# Shaping a minibinder against a staphylococcal heme oxygenase

An arginine projects from a helix of the staphylobilin-producing heme oxygenase of Staphylococcus haemolyticus, near a long, serine-rich loop. This surface is the target for an 83-residue minibinder.

Target sequence: MFVVTNRITVKKGFAEKMAPRFTKGGKIEALQGFHKIEVWKVTRDHENEDMYVNTWWETEKDFEAWTKSDAFKEAHQNRDKTSSESSPVISSEIVKATVLSTLN

Starting binder: SNMTLEEKIERAKKIIDENPNPDVMGLEFALEDIMPSESKEELREHYEEISRAFEADERKGVLSDKEKELFELLIEILEIKLN

The predicted pose of the binder on its target:
Amino acid sequence: MFVVTNRITVKKGFAEKMAPRFTKGGKIEALQGFHKIEVWKVTRDHENEDMYVNTWWETEKDFEAWTKSDAFKEAHQNRDKTSSESSPVISSEIVKATVLSTLN
Amino acid sequence: SNMTLEEKIERAKKIIDENPNPDVMGLEFALEDIMPSESKEELREHYEEISRAFEADERKGVLSDKEKELFELLIEILEIKLN
């Protein structure tokens, strides 16, 4: 199991507004090896808000295939917009991890 | 400027639906706040914020034609509601 976390810092009040847009579904859920997506709001008292968009994949190659898909390109047009004043997004960072153990 | 308020709102929604990126998402949230608002104070705050953002982003050269149109539509909607 391979996990990708997008750690997104957003302007105050926007984490809850943005969260449903990541989980409304459509194209990602039909992709090879996609397991689930889950959006977290980091619980701390800061001026800005941190949210984690987590995706679970069977393998890293399945994730990489998604990043090259038309679905991904369509959703991520204009990637240099983090400097825009209208954007609720302040910054983001991708973290990749392999699940070593799970207790269910 | 030939469009009714309703036509401007529908055009803005269409641009938003066709261009899902962080800048457009911010303007979508603004439209969602503006549409039901009857508060002149709230509407003026949005007008000032959107106008500043438009000027700044246009100066940086980071706006597509569709994003420019969306900014202009929101400003026009606000102008109608403030009058």
């Amino acid at each position: 199991m391979f996990v990708v976390t997008n750690r997104i810092t957003v302007k105050k009040g926007f984490a809850e507004k943005m969260a449903p847009r990541f989980t409304k579904g459509g194209k990602i859920e039909a992709l090879q090896g996609f397991h689930k997506i889950e959006v977290w709001k980091v619980t701390r008292d800061h001026e800005n808000e941190d949210m984690y968009v987590n995706t679970w994949w069977e393998t890293e190659k399945d994730f990489e295939a998604w990043t090259k898909s038309d679905a991904f390109k369509e959703a991520h047009q204009n990637r240099d917009k983090t400097s825009s004043e209208s954007s609720p997004v302040i910054s983001s960072e991708i973290v990749k991890a392999t699940v070593l153990s799970t207790l269910n | 400027s030939n469009m009714t308020l309703e036509e401007k709102i529908e055009r803005a929604k269409k641009i938003i639906d066709e261009n899902p990126n962080p800048d457009v998402m911010g303007l979508e949230f603004a439209l969602e706040d503006i549409m039901p608002s009857e508060s002149k104070e709230e509407l003026r705050e949005h007008y000032e914020e959107i106008s500043r953002a438009f000027e700044a982003d246009e100066r940086k050269g980071v706006l597509s034609d569709k994003e420019k149109e969306l900014f202009e539509l929101l400003i026009e909607i606000l102008e109608i509601k403030l009058n």

Every structure and binding effect here is computed rather than measured. The starting binder, which has no reliable modelled placement on the target, is the first lead, and each round mutates the current lead.

## Round 1: leucine 5 to lysine, aspartate 23 to isoleucine, phenylalanine 71 to histidine

Together, these mutations are predicted to stabilize the complex, and they are carried forward. A defined pose emerges: binder Ile23 rests against target Lys81 and Ser84, while binder His71 hydrogen-bonds to target Ser86, as a phenylalanine side chain cannot. Binder Lys5 makes no lasting contact, so the other two are the likelier contributors.

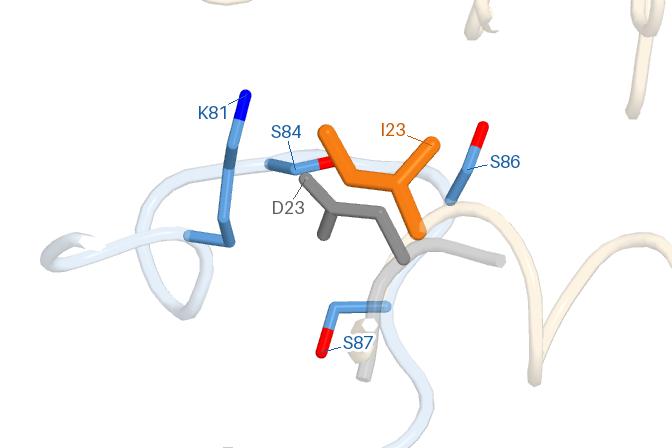
Aspartate 23 to isoleucine, with the old side chain gray, the new one orange, and target Lys81, Ser84, Ser86 and Ser87 blue. Only one of the repeated predictions is pictured each time, with dashes for its possible hydrogen bonds; only those that persist from model to model count as bonds in the text.

## Round 2: proline 20 to phenylalanine, isoleucine 23 to asparagine, histidine 71 to phenylalanine

This binder is expected to bind more weakly than the current lead and is set aside. Its placement becomes uncertain, plausibly because binder Ile23 and His71 no longer hold the target loop. Binder Pro20 only grazes the target in the lead.

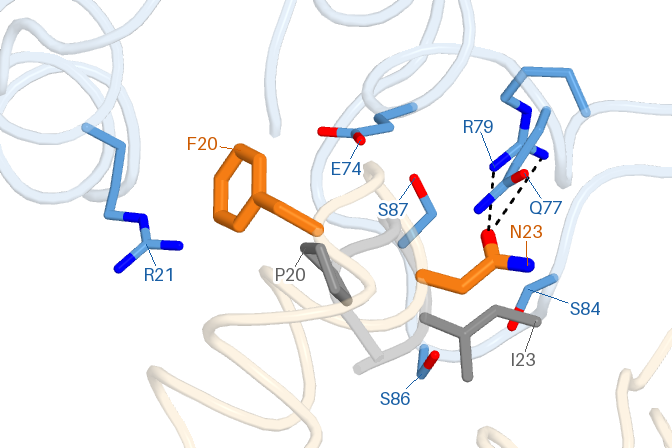
Isoleucine 23 to asparagine and proline 20 to phenylalanine, with target Glu74, Gln77, Ser84 and Ser86.

## Round 3: proline 20 to asparagine, alanine 53 to arginine

The likely effect is slightly weaker predicted binding, so the lead stands. Binder Asn20 meets target Ala75, and binder Arg53 keeps alanine's contact with target Glu85 while adding a hydrogen bond to its backbone. Binder Asp57 loses its bond to the backbone of target Ser86, but the contacts do not clearly explain the decline.

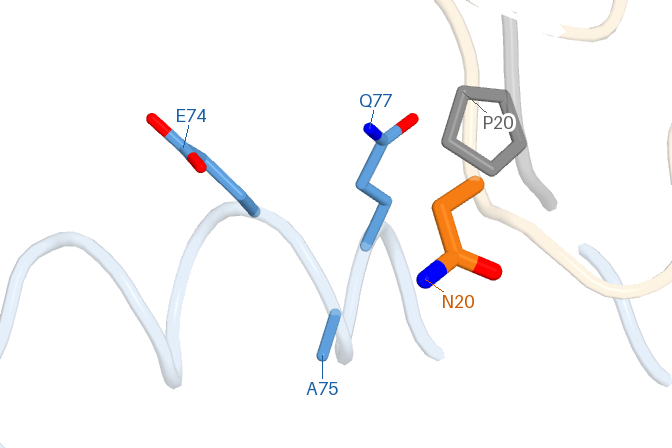
Proline 20 to asparagine, with target Glu74, Ala75 and Gln77.

## Round 4: proline 22 to tyrosine, valine 62 to isoleucine

Engineered into the current lead, this pair tightens modelled binding and is kept. In the binder's second helix, Pro22 touches only target Lys81, whereas its replacement spreads across target Asn78, Arg79, Thr82 and Val89. Tyrosine also has the backbone NH that proline lacks, and its backbone hydrogen-bonds to target Asn78. Binder Ile62, in a loop, stays against target Ser84 but loses valine's backbone bond to target Lys81. The tyrosine may matter more, though neither mutation is tested alone.

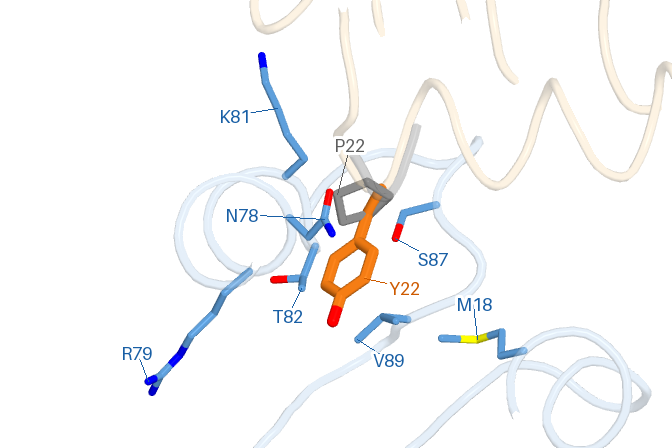
Proline 22 to tyrosine, with target Asn78, Arg79, Lys81, Thr82 and Val89.

## Round 5: isoleucine 16 to methionine, tyrosine 22 to proline, valine 24 to arginine, isoleucine 62 to phenylalanine

These mutations severely compromise predicted affinity and are dropped. No dependable pose remains. Losing the tyrosine's broad contact is one plausible cause. Binder Ile16 and Val24 have no regular target partners, so replacing them may disturb the binder's own packing.

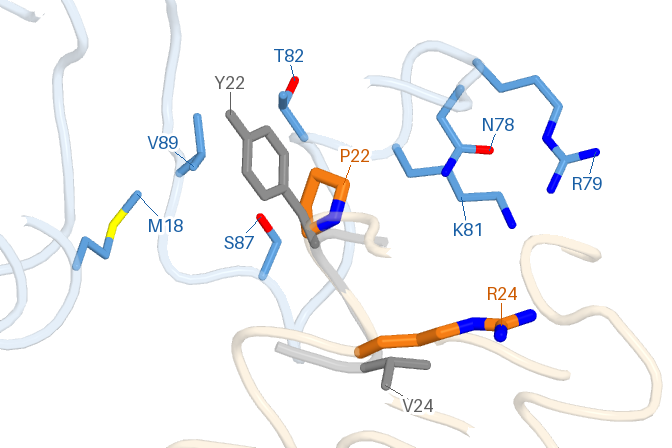
Tyrosine 22 to proline and valine 24 to arginine, with target Asn78, Arg79, Thr82 and Val89.

## Round 6: tyrosine 22 to asparagine, glycine 26 to histidine

The computed outcome is a destabilized complex, and the lead is retained. Binder His26 reaches target Phe14, Ser86 and Pro88, where glycine offers almost nothing. However, binder Asn22 touches only target Asp80, and binder Met25 and Leu27 lose target Pro88 and Ser86, respectively. The losses appear to outweigh the gains.

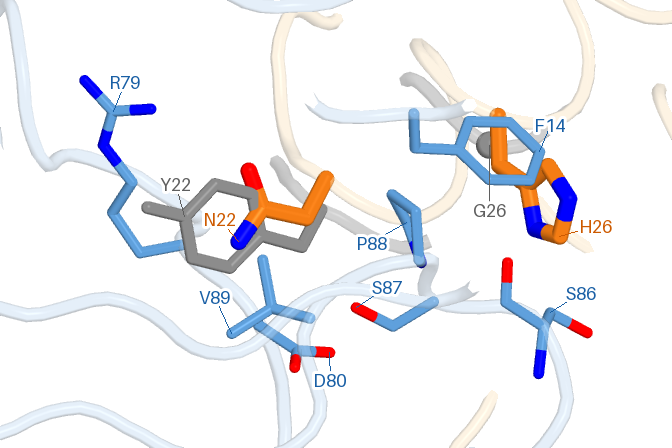
Tyrosine 22 to asparagine and glycine 26 to histidine, with target Phe14, Asp80, Ser86 and Pro88.

## Round 7: tyrosine 22 to glutamate, isoleucine 23 to tyrosine, aspartate 57 to glutamate, histidine 71 to phenylalanine

This variant is predicted to bind far more weakly than the current lead and is discarded. It cannot be placed reliably. All four replaced residues engage the target loop, including binder Asp57, which hydrogen-bonds to target Ser84 and the backbone of target Glu85, so no single mutation can be blamed.

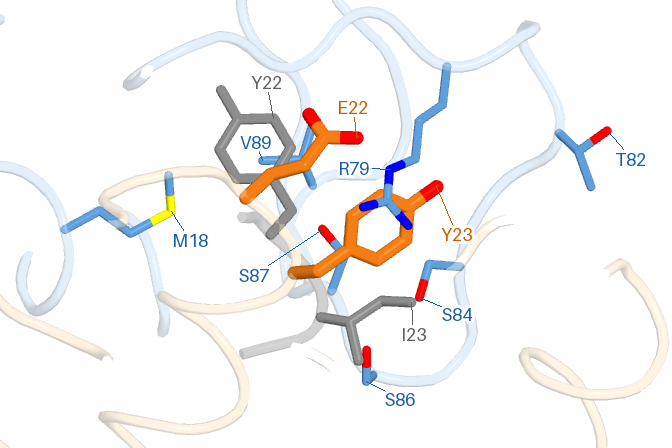
Tyrosine 22 to glutamate and isoleucine 23 to tyrosine, with target Arg79, Thr82, Ser84 and Val89.

## Round 8: tyrosine 22 to proline, isoleucine 23 to tyrosine

The expected effect is much weaker binding, and the lead stays. The pose is again uncertain. Because binder Pro22 allows a defined pose in round 1, suspicion also falls on binder Tyr23, whose ring may fit beside target Lys81 and Ser84 less well than compact isoleucine.

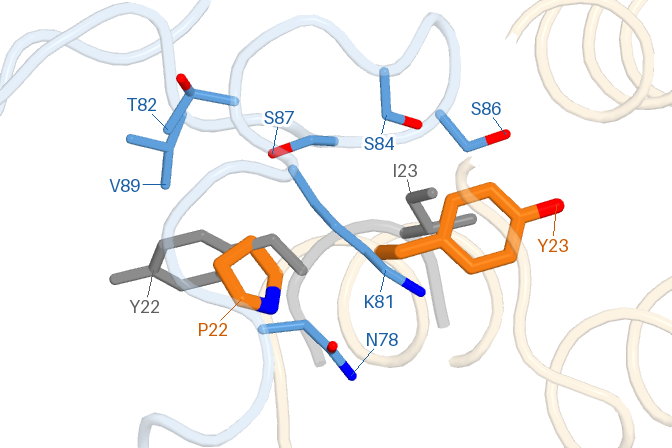
Tyrosine 22 to proline and isoleucine 23 to tyrosine, with target Asn78, Lys81, Thr82 and Ser84.

## Round 9: tyrosine 22 to alanine, glycine 26 to glutamine, histidine 71 to serine

Built into the current lead, these mutations loosen predicted binding and are not kept. Binder Gln26 gains hydrogen bonds to target Lys11 and the backbone of target Ser86. Yet binder Ala22 merely brushes the loop, and binder Ser71 loses histidine's bond to target Ser86. Both side chains are probably too short.

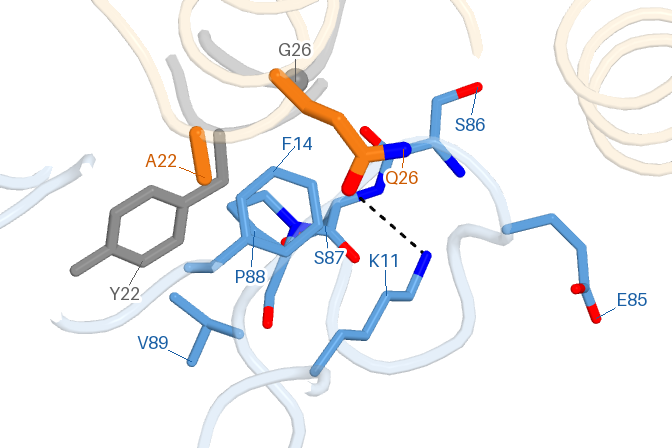
Tyrosine 22 to alanine and glycine 26 to glutamine, with target Lys11, Phe14, Ser86 and Pro88.

## Round 10: proline 20 to histidine, phenylalanine 29 to methionine, isoleucine 62 to threonine, glutamate 67 to aspartate

These mutations leave computed affinity about the same, and the lead is unchanged. Binder Met29 covers target Phe14, Lys17, Met18 and Arg21 as phenylalanine does, and binder Asp67 preserves the salt bridge to target Lys81. Conserving hydrophobicity and charge may be enough there. Binder His20 gains a backbone hydrogen bond to target Glu74, while binder Thr62 makes lighter contact than isoleucine.

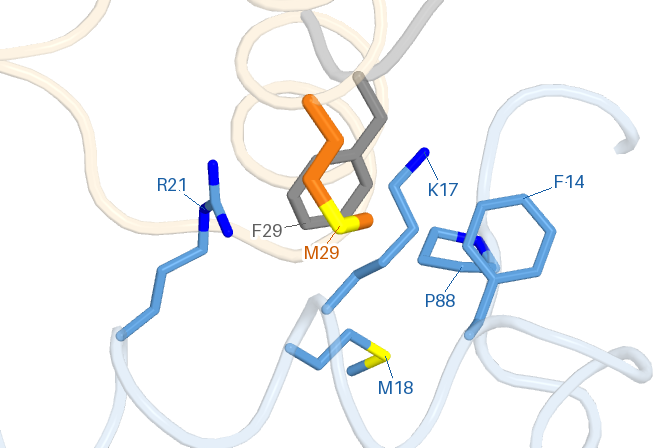
Phenylalanine 29 to methionine, with target Phe14, Lys17, Met18, Arg21 and Pro88.

## Round 11: tyrosine 22 to leucine, isoleucine 23 to methionine, isoleucine 62 to lysine, histidine 71 to phenylalanine

The modelled outcome is a greatly destabilized complex, so the lead holds. Binder Met23 keeps isoleucine's partners, but binder Leu22 retains only the backbone bond to target Asn78. Binder Phe71 touches target Ser86 without hydrogen bonding. Binder Lys62 leaves target Ser84, and its positive charge may help explain why binder Glu67 loses its salt bridge to target Lys81.

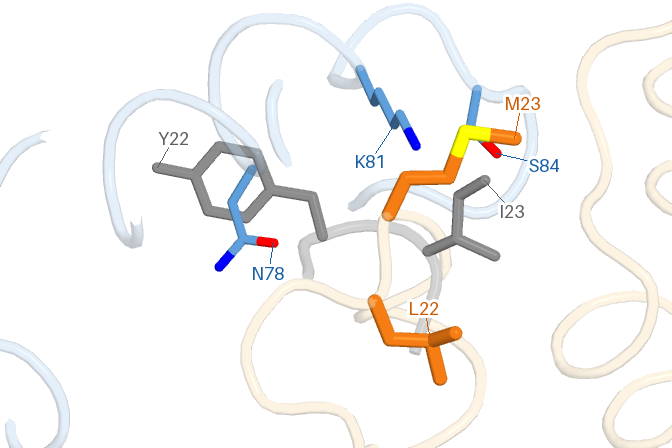
Tyrosine 22 to leucine and isoleucine 23 to methionine, with target Asn78, Lys81 and Ser84 and the old binder overlaid on the new pose.

## Round 12: lysine 8 to leucine, alanine 12 to serine, glutamate 45 to lysine, glutamate 49 to lysine

This binder is predicted to bind more strongly than the current lead and replaces it. The positions lie in its first and third helices, and none steadily touches the target before or after, so contacts do not explain the gain. Altered helix packing or reduced negative charge might contribute.

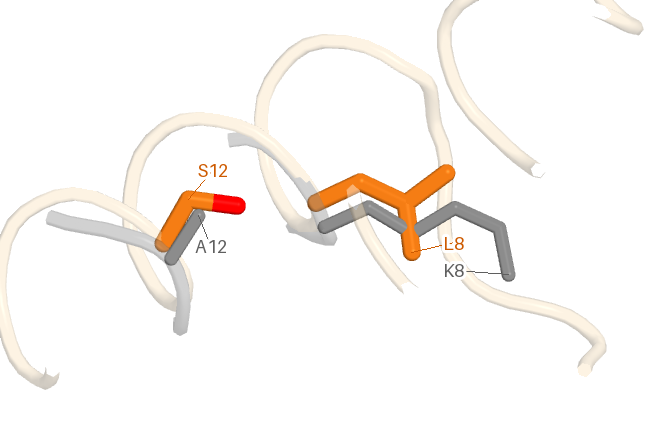
Lysine 8 to leucine and alanine 12 to serine, with no target residue near enough to draw.

## Round 13: glutamate 28 to glutamine, glutamate 32 to aspartate, aspartate 57 to lysine, lysine 60 to threonine

Binding is expected to become much weaker, and the mutations are rejected. No trustworthy pose survives. In the lead, binder Glu28 and Glu32 both form salt bridges with target Arg21, binder Asp57 bonds to target Ser84, and binder Lys60 pairs with target Glu85. Neutralizing, shortening or reversing these charged groups together probably dismantles the polar network.

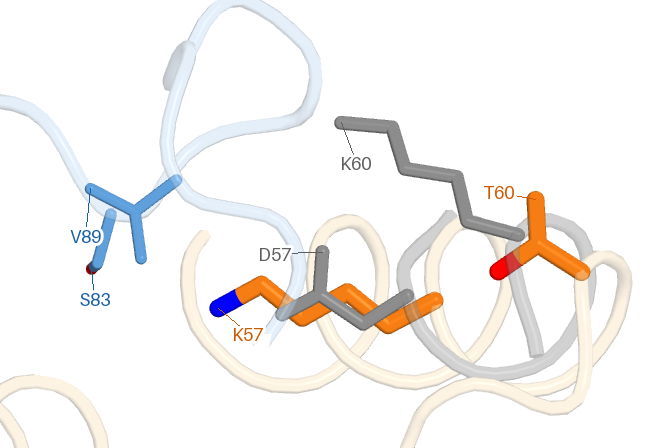
Aspartate 57 to lysine and lysine 60 to threonine, with target Ser83 and Val89 and the old binder overlaid on the new pose.

## Round 14: proline 20 to asparagine, isoleucine 23 to tyrosine, methionine 25 to tryptophan, aspartate 57 to glutamate

Introduced into the current lead, these mutations sharply loosen modelled binding and are dropped. Binder Asn20 and Tyr23 gain contacts, but binder Trp25 trades target Pro88 for target Phe22, and binder Glu57 keeps target Ser84 while losing the bond to target Glu85. The salt bridge from binder Asp33 to target Lys17 also disappears, suggesting that the larger side chains shift the interface.

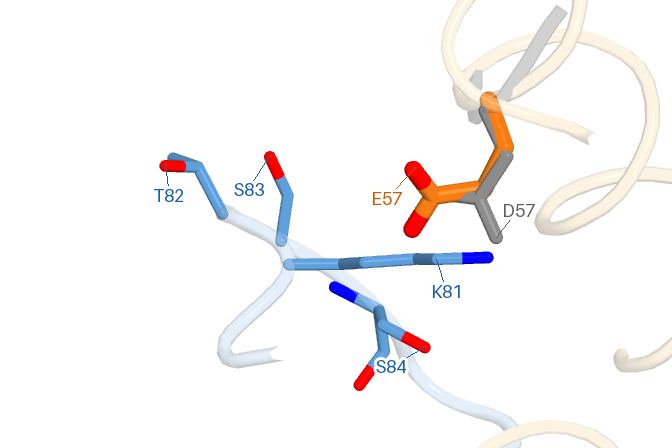
Aspartate 57 to glutamate, with target Lys81, Thr82, Ser83 and Ser84 and the old binder overlaid on the new pose.

## What the target wants from a binder

The best design is that of round 12, which also carries the mutations of rounds 1 and 4. It is predicted to bind far better than the start, with moderate confidence in its interface.

Final binder: SNMTKEELIERSKKIIDENPNYIVMGLEFALEDIMPSESKEELRKHYEKISRAFEADERKGILSDKEKELHELLIEILEIKLN

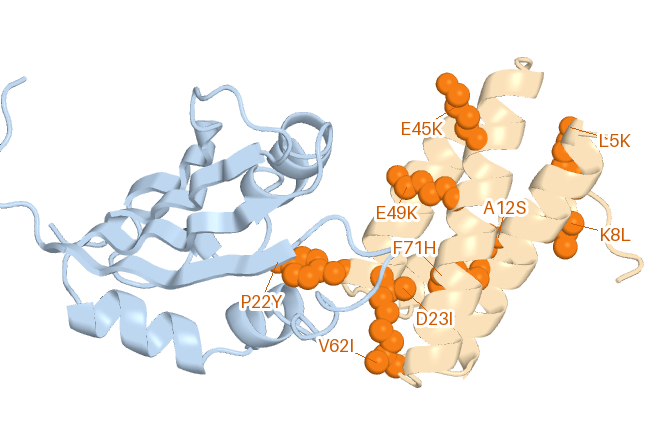
The final complex, with the target pale blue, the binder pale orange, and side chains that differ from the start as orange spheres.

Along the target loop, the predictions favor a binder with a broad tyrosine ring at 22, a compact hydrophobic isoleucine at 23 and a hydrogen-bonding histidine at 71. Binder Asp57, Lys60, Ile62 and an acidic residue at 67 complete the hold on target Lys81 through Glu85.

Against the target helix, they favor hydrophobic side chains at binder positions 25 and 29, with either phenylalanine or methionine apparently tolerated at 29. Binder carboxylates at 28 and 32 meet target Arg21, and another at 33 meets target Lys17.

They disfavor shrinking binder Tyr22, placing polar or bulky groups at 23, giving up the hydrogen bond at 71, and trading established salt bridges for extra contact. Because every round combines mutations, these preferences remain inferences about individual positions.